Designing an antibody Fv against primosomal replication protein N

How can a binder cover exposed hydrophobic side chains while also satisfying the acids and bases around them? This site on primosomal replication protein N poses that problem: with opposite charges close together, a side chain that attracts one may repel its neighbour.

Target sequence: MNQRNHFLVEGHLLITDTVRHTPAGIAMIEGWIIHQSEQGEAGLQRKIDCEMPFVALGEICEKLLKTPSKQNIKCKGFLAARSSKYRQSMVLHITAFEYLN

Starting design: VH: DVQLQESGPSLVKPSQTLSLTCSVTGDSIGLNSWSWIRKFPGNRLEYMGFVRYDGLIYYNPSLKSRISITRDTSKNQYYLDLNSVTTEDTATYYCANDRYGYWGQGTLVTVSA VL: DIVLTQSPATLSVTPGNSVSLSCRASQSVDVNLHWYQQKSHESPRLLIKYDWIRESGIPSRFSGSGSGTDFTLSINSVETEDFGMYFCQQVKNYTGTFGGGTKLEIK

Predicted complex (target, then binder):
């Protein structure tokens, strides 16, 4: 069984940690997507301000490292727990992105 | 809301170990990074080190031979031990999550004979 | 070691006027710079994180700018509650250092 897990979010790129590598040697970075929007919910308009935590691995990590700080991007990926120990602490795994302007 | 509170002795003799506890409410210390920062007389701030959610520990190099930061996630507390103190270690000690801007109220520790 | 130099050491201002506080790093920290306010007998209060991001609950009269080595905290229309000490902190990698501070006082 393979349940859907797809996220799309836009915001400004902020990489907070120095690049590191997984035990398998795959490049990895962490950071935030700084997001601001207005959303309709329950008949009301709400202003949303949040810093979405993300990780990026492999080729996408290398592409993000070449992206200027503060660049506005459109991110695609999936949500996952930070670890098996902290299964309610979620992070966005970015698998694709493109510049916005 | 996240709250941090420092506890420990206010007076420590030279050559002893300064031991402080930070108690955290409103968040799990296993999910974030938690630091110790001190403020000397004269308003100079010094970053002492941190413990990260995955167990990574980082110490200010100037303190590396004397400092230990540990945690107990079951008590939601983390700790500072500073060995071999001198009067130069007199300061207000803060526990903090500087990623989110949460600081404890601070505790003044005086090192005096 | 990254050294942060804050200037001026003291800044006197009449409420209602605008001010800018400077923090210069001895080497580039990119956007890895935070700004704090500390009033007498209080804990530091994070104002701006990562160069430009205003912390939640901080009034919009506070703003940050800069990149690399030169950073500015701007306070538009200073209010009486804004007087106190202001510190910058670099957070490049995991070791932070603080600037020496700027005292904002009533003129």

All structures and binding outcomes here are computed, and would need experiments to confirm them. Numbering is sequential along each chain. Binder residues are labelled VH or VL, and unlabelled residues belong to the target. Each candidate is made from, and compared with, the best design so far, called the baseline.

Candidate 1. True or false: a variant with VH Gly30→Ser and VL Asp30→Gly is predicted to outperform the starting design. Result: False, it is predicted to bind far worse. In the baseline, VH Gly30 grazes Tyr86 and VL Asp30 hydrogen-bonds to Ser69. Glycine has no side chain to make that bond, which may contribute, but the candidate cannot be placed reliably on the target.

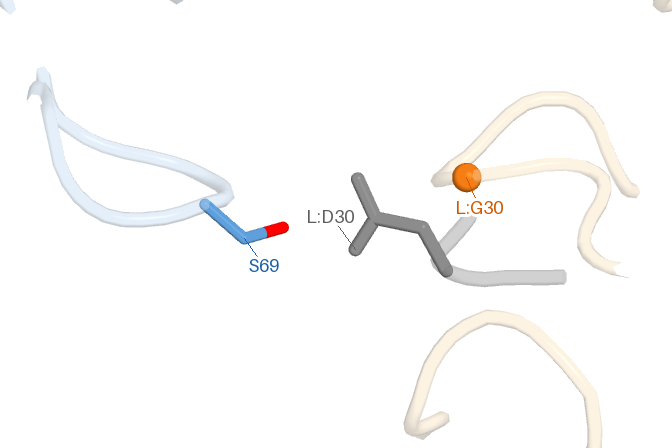
VL Asp30→Gly beside Ser69, with the old side chain gray, the new one orange and target residues blue. Dashes in these pictures mark polar contacts in a single prediction; the description keeps to bonds found in a majority of the models.

Candidate 2. Do VH Gly30→Ala, VH Leu31→Ile, VH Tyr53→Phe and VL Asp51→Trp bring about stronger predicted binding than the baseline's? Result: No, predicted binding weakens greatly, and the bound arrangement is uncertain. In the baseline, VH Leu31 rests against Tyr86, VH Tyr53 hydrogen-bonds to Glu30, and VL Asp51 forms a salt bridge with Lys70. Removing the hydroxyl and the negative charge could cost both polar links.

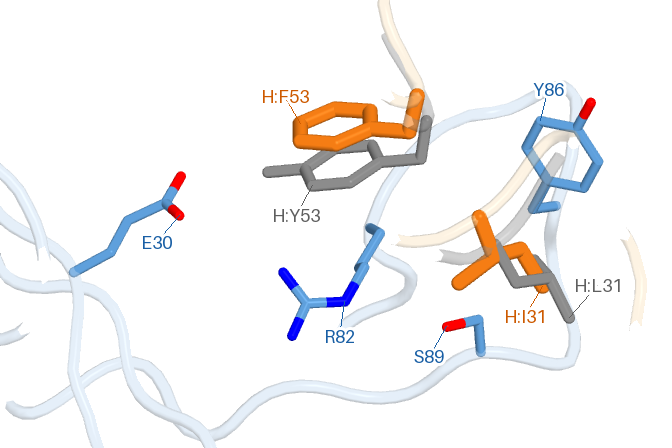
VH Leu31→Ile and VH Tyr53→Phe overlaid on the earlier pose, with Glu30, Arg82, Tyr86 and Ser89.

Candidate 3. If the binder carried VH Arg99→Lys, would its predicted binding get stronger? Result: Yes, it is predicted to strengthen, and this becomes the baseline. The arginine, in CDR-H3, sits near the similarly charged Arg82. The lysine instead forms a salt bridge with Asp17, hydrogen-bonds to Thr16, and lies against Thr16 and Trp32. Its smaller charged tip apparently finds more suitable partners. Elsewhere, VH Ser28 gains a hydrogen bond and close contact with Tyr86.

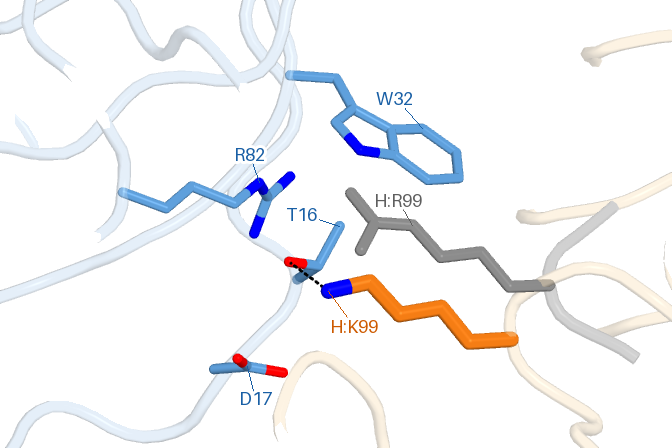
VH Arg99→Lys with Thr16, Asp17, Trp32 and Arg82.

Candidate 4. Do VH Ser28→Gln, VH Lys99→Pro, VH Tyr100→Ile and VL Asn32→Val strengthen the binder's modelled hold? Result: No, modelled binding gets much weaker, with no dependable structure of the complex. Proline cannot reproduce the lysine's polar links to Thr16 and Asp17, and isoleucine replaces a ring that lies against Trp32. Either could matter, but neither is tested alone.

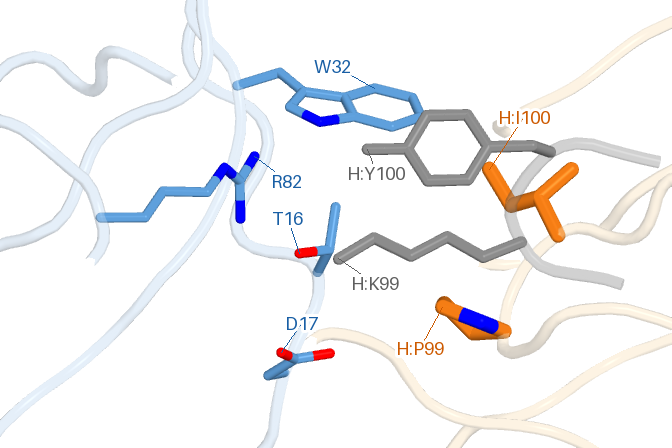
VH Lys99→Pro and VH Tyr100→Ile overlaid on the earlier pose, with Thr16, Asp17, Trp32 and Arg82.

Candidate 5. Does the variant with VL Asp30→Asn and VL Asp51→Trp lose predicted affinity? Result: Yes, much predicted affinity is lost. The baseline's aspartates engage Ser69 and Lys70 respectively. The new contacts are uncertain: asparagine could in principle still hydrogen-bond, but bulky, neutral tryptophan cannot form a salt bridge.

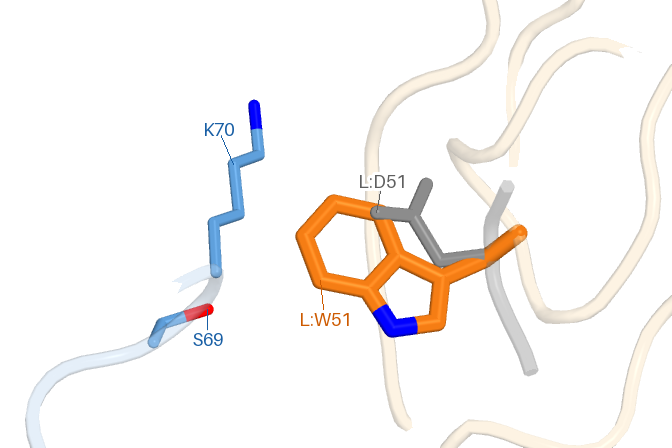
VL Asp51→Trp with Ser69 and Lys70.

Candidate 6. How do VH Leu31→Met, VH Tyr53→Phe, VL Lys49→Thr and VL Asn93→Ser alter the computed interaction? Result: It is greatly diminished, and the binder's placement is unreliable. In the baseline, VH Leu31 contacts Arg82 and Tyr86, VH Tyr53 hydrogen-bonds to Arg20 and Glu30, VL Lys49 pairs with Glu51, and VL Asn93 hydrogen-bonds to Thr18. Disturbing so much polar chemistry at once may explain the loss.

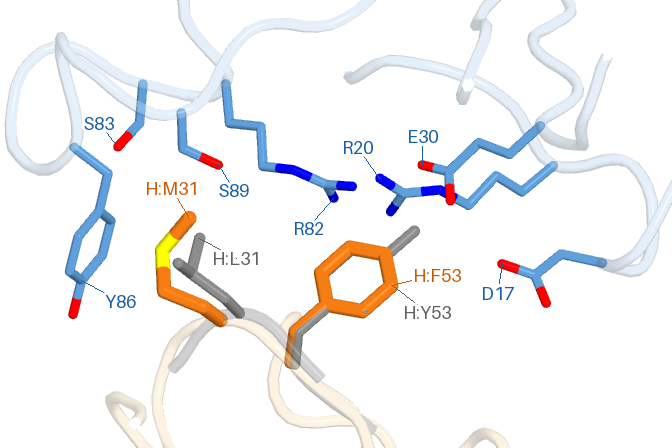
VH Tyr53→Phe and VH Leu31→Met overlaid on the earlier pose, with target residues including Arg20, Glu30, Arg82 and Tyr86.

Candidate 7. True or false: a variant with VH Arg52→Lys, VH Asp98→Arg, VL Asn32→Lys and VL Glu55→Leu is expected to outperform the baseline. Result: True, it is expected to bind better, and all four edits carry forward. VH Lys52, in CDR-H2, remains near the positive Arg20 but adds salt bridges to Asp17 and Glu30. VH Arg98 and VL Lys32 only skim the target, and VL Leu55 makes no lasting contact. VH Tyr53 shifts its packing from Arg20 to Glu30, while VH Lys99 lets go of Thr16. The new bridges are a plausible cause, though no edit is isolated.

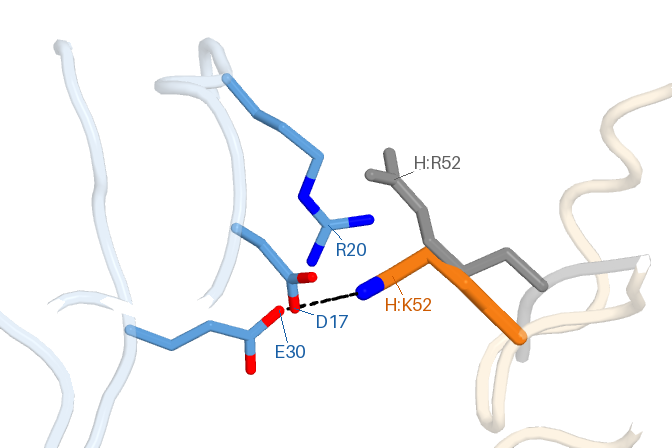
VH Arg52→Lys with Asp17, Arg20 and Glu30.

Candidate 8. Do VH Ser28→Val, VH Gly30→Tyr, VH Leu31→Ile and VL Tyr50→Asp produce stronger predicted binding? Result: No, predicted binding weakens sharply, and no trustworthy complex emerges. The VH positions all lie by Tyr86 in the baseline, while VL Tyr50, in CDR-L2, covers Leu14, Thr16 and Trp32. A small, charged aspartate probably suits that largely nonpolar patch poorly.

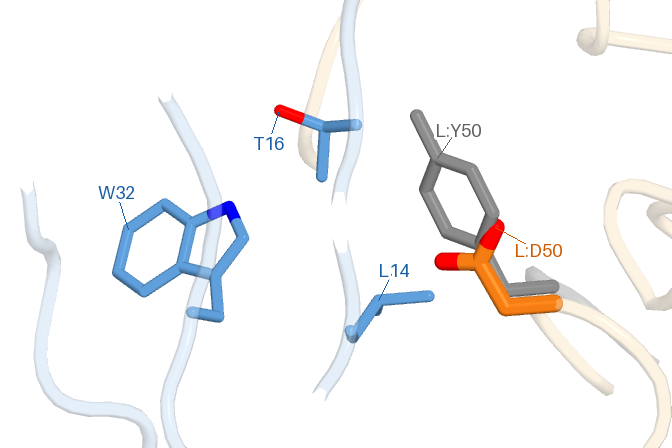
VL Tyr50→Asp with Leu14, Thr16 and Trp32.

Candidate 9. If the binder carried VH Ser28→Phe, would its modelled binding get stronger? Result: No, it is modelled to weaken instead. The serine brushes Tyr86, whereas the phenylalanine finds no stable partner, perhaps leaving its hydrophobic ring exposed. VH Arg98 gains a salt bridge with Asp17, which apparently does not compensate.

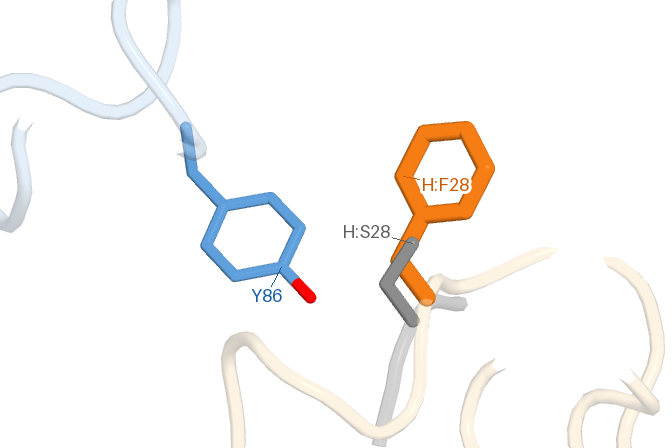
VH Ser28→Phe with Tyr86.

Candidate 10. Do VH Arg98→Ala and VL Tyr50→Arg strengthen the binder's predicted grip? Result: No, predicted binding gets far weaker, and the new contacts cannot be read with confidence. In the baseline, VH Arg98 only just reaches Asp17, whereas VL Tyr50 lies across Leu14, Thr16 and Trp32. Swapping that ring for a flexible, charged chain seems the likelier cause.

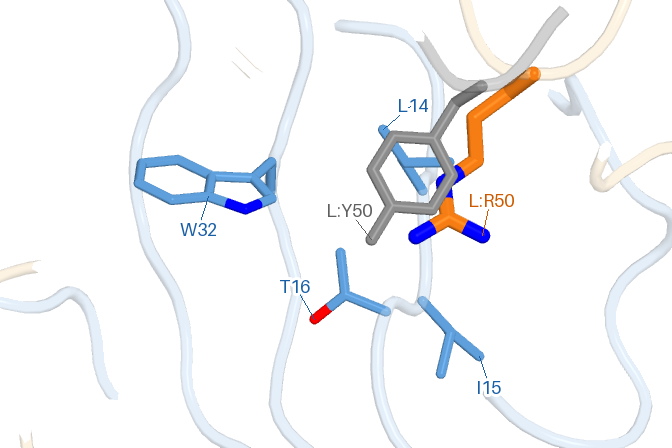
VL Tyr50→Arg with Leu14, Ile15, Thr16 and Trp32.

Candidate 11. Does the VL Lys49→His variant lose computed affinity? Result: Yes, computed affinity falls. At this framework position both side chains lean on Trp32, but only lysine forms a salt bridge with Glu51. Histidine is shorter and mostly neutral, so the missing bridge probably explains the loss, even though VH Arg98 gains one with Asp17.

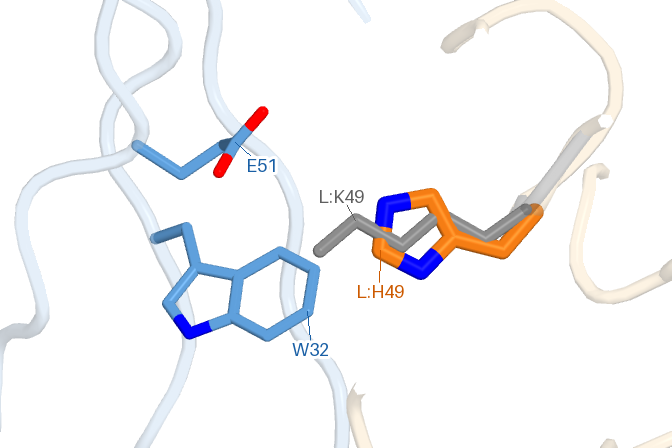
VL Lys49→His with Trp32 and Glu51.

Candidate 12. How does VL Tyr50→Trp alter the predicted interaction? Result: It is diminished. Tryptophan meets Leu14, Thr16 and Trp32 just as tyrosine does, so the contacts do not explain the difference. The larger ring may fit less comfortably.

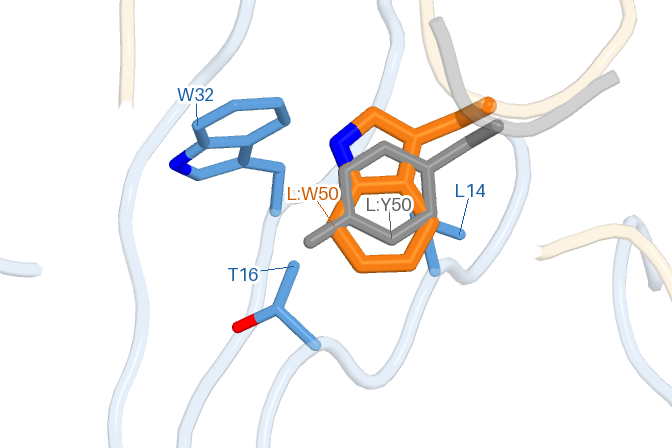
VL Tyr50→Trp with Leu14, Thr16 and Trp32.

Candidate 13. True or false: a variant with VH Lys99→Tyr and VL Thr95→Ser is predicted to outperform the baseline. Result: True, it is predicted to bind better and becomes the baseline. Tyrosine rests against Trp32, as the lysine does, and VH Arg98 gains a salt bridge with Asp17. Neither residue at VL position 95 steadily touches the target. A ring may complement Trp32 better, but the edits are not separated, and the same bridge also appears in candidates predicted to bind worse.

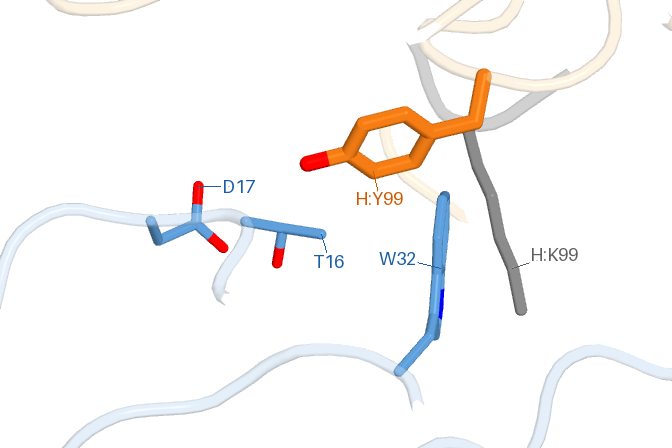
VH Lys99→Tyr with Thr16, Asp17 and Trp32.

Candidate 14. Do VH Ser28→Phe and VL Tyr94→His bring about stronger modelled binding? Result: No, modelled binding roughly matches the baseline, which is kept. This time the phenylalanine settles against Tyr86, while the histidine loses the light contact that VL Tyr94 makes with Thr18. The effects may cancel, or both may be small.

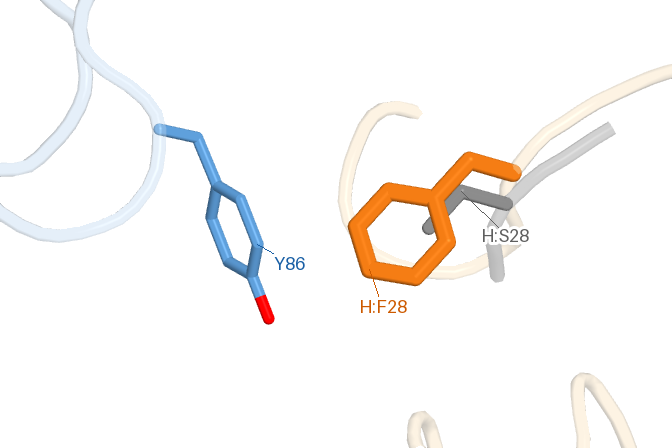
VH Ser28→Phe with Tyr86.

Candidate 15. If the binder carried VH Ser28→Gly, VH Asp54→Glu, VH Leu56→Ile and VL Tyr50→Arg, would its predicted binding get stronger? Result: No, it is predicted to weaken greatly, with no well-defined binding mode. In the baseline, VH Asp54 forms a salt bridge with Arg20 and VH Leu56 lies alongside that arginine. Even conservative edits could upset this geometry, and arginine again replaces the ring covering Leu14, Thr16 and Trp32.

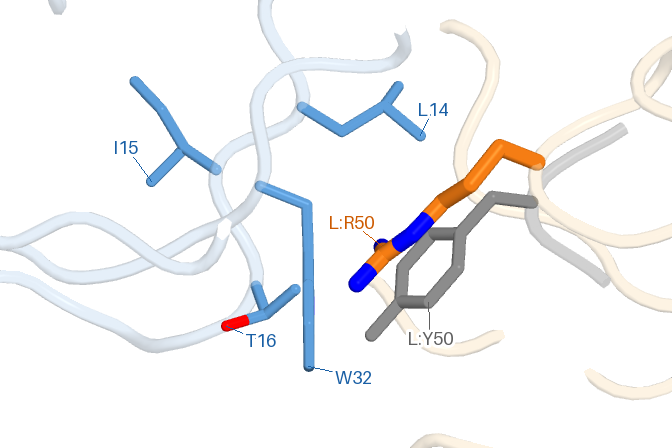
VL Tyr50→Arg with Leu14, Ile15, Thr16 and Trp32.

Candidate 16. Do VH Leu31→Thr, VH Asp54→Leu, VH Tyr58→Gly and VL Asp30→Leu strengthen the binder's computed hold? Result: No, computed binding gets much weaker. VH Thr31 keeps contact with Tyr86 and adds Ser89, but the new leucines give up the salt bridge to Arg20 and the hydrogen bond to Ser69 for glancing contacts. VH Gly58 no longer reaches Arg20, and VL Trp52 comes away from Ile34. The lost polar pairings probably contribute.

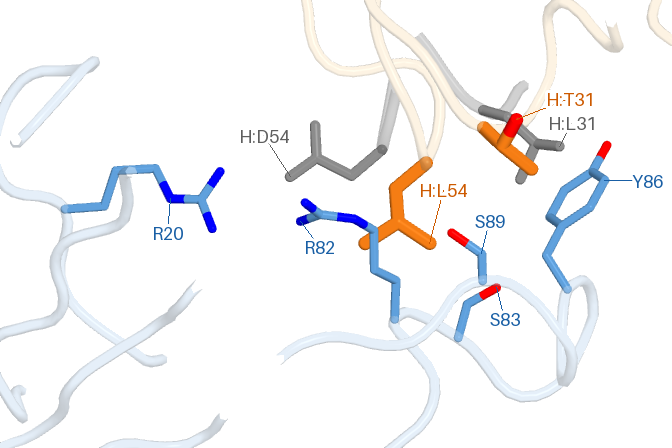
VH Leu31→Thr and VH Asp54→Leu with Arg20, Arg82, Ser83, Tyr86 and Ser89.

The best design overall is candidate 13, predicted to bind far better than the start, with a confidently modelled interface. It carries VH Arg52→Lys, VH Asp98→Arg, VH Arg99→Tyr, VL Asn32→Lys, VL Glu55→Leu and VL Thr95→Ser.

Final design: VH: DVQLQESGPSLVKPSQTLSLTCSVTGDSIGLNSWSWIRKFPGNRLEYMGFVKYDGLIYYNPSLKSRISITRDTSKNQYYLDLNSVTTEDTATYYCANRYYGYWGQGTLVTVSA VL: DIVLTQSPATLSVTPGNSVSLSCRASQSVDVKLHWYQQKSHESPRLLIKYDWIRLSGIPSRFSGSGSGTDFTLSINSVETEDFGMYFCQQVKNYSGTFGGGTKLEIK

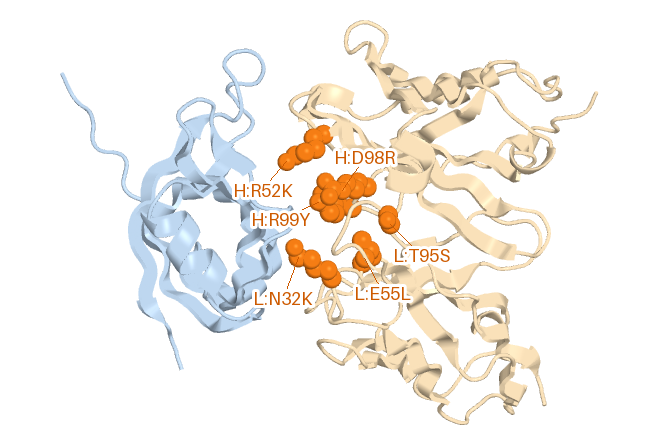
The final complex, with the target pale blue, the binder pale orange and side chains that differ from the start as orange spheres.

What does this target want from a binder? The predictions favor aromatic cover around Trp32, flanked by matched charges. Single edits give the clearest evidence: tyrosine is preferred to tryptophan at VL position 50, and lysine, which reaches Glu51, to histidine at VL position 49. At VH position 99, lysine is preferred to arginine, and tyrosine does better still alongside a second edit.

With less certainty about individual positions, the predictions favor positive VH Lys52 and VH Arg98 by Asp17, with the lysine also reaching Glu30. They favor acidic VH Asp54 at Arg20 and VL Asp51 at Lys70, plus hydrogen bonds from VH Tyr53 to Glu30 and VL Asp30 to Ser69. Nonpolar contacts round out the modelled interface, including VH Leu31 against Tyr86, and VL Trp52 and VL Ile53 against Ile34. The predictions argue against a charged residue at VL position 50, and against sets of edits that strip away these polar partners.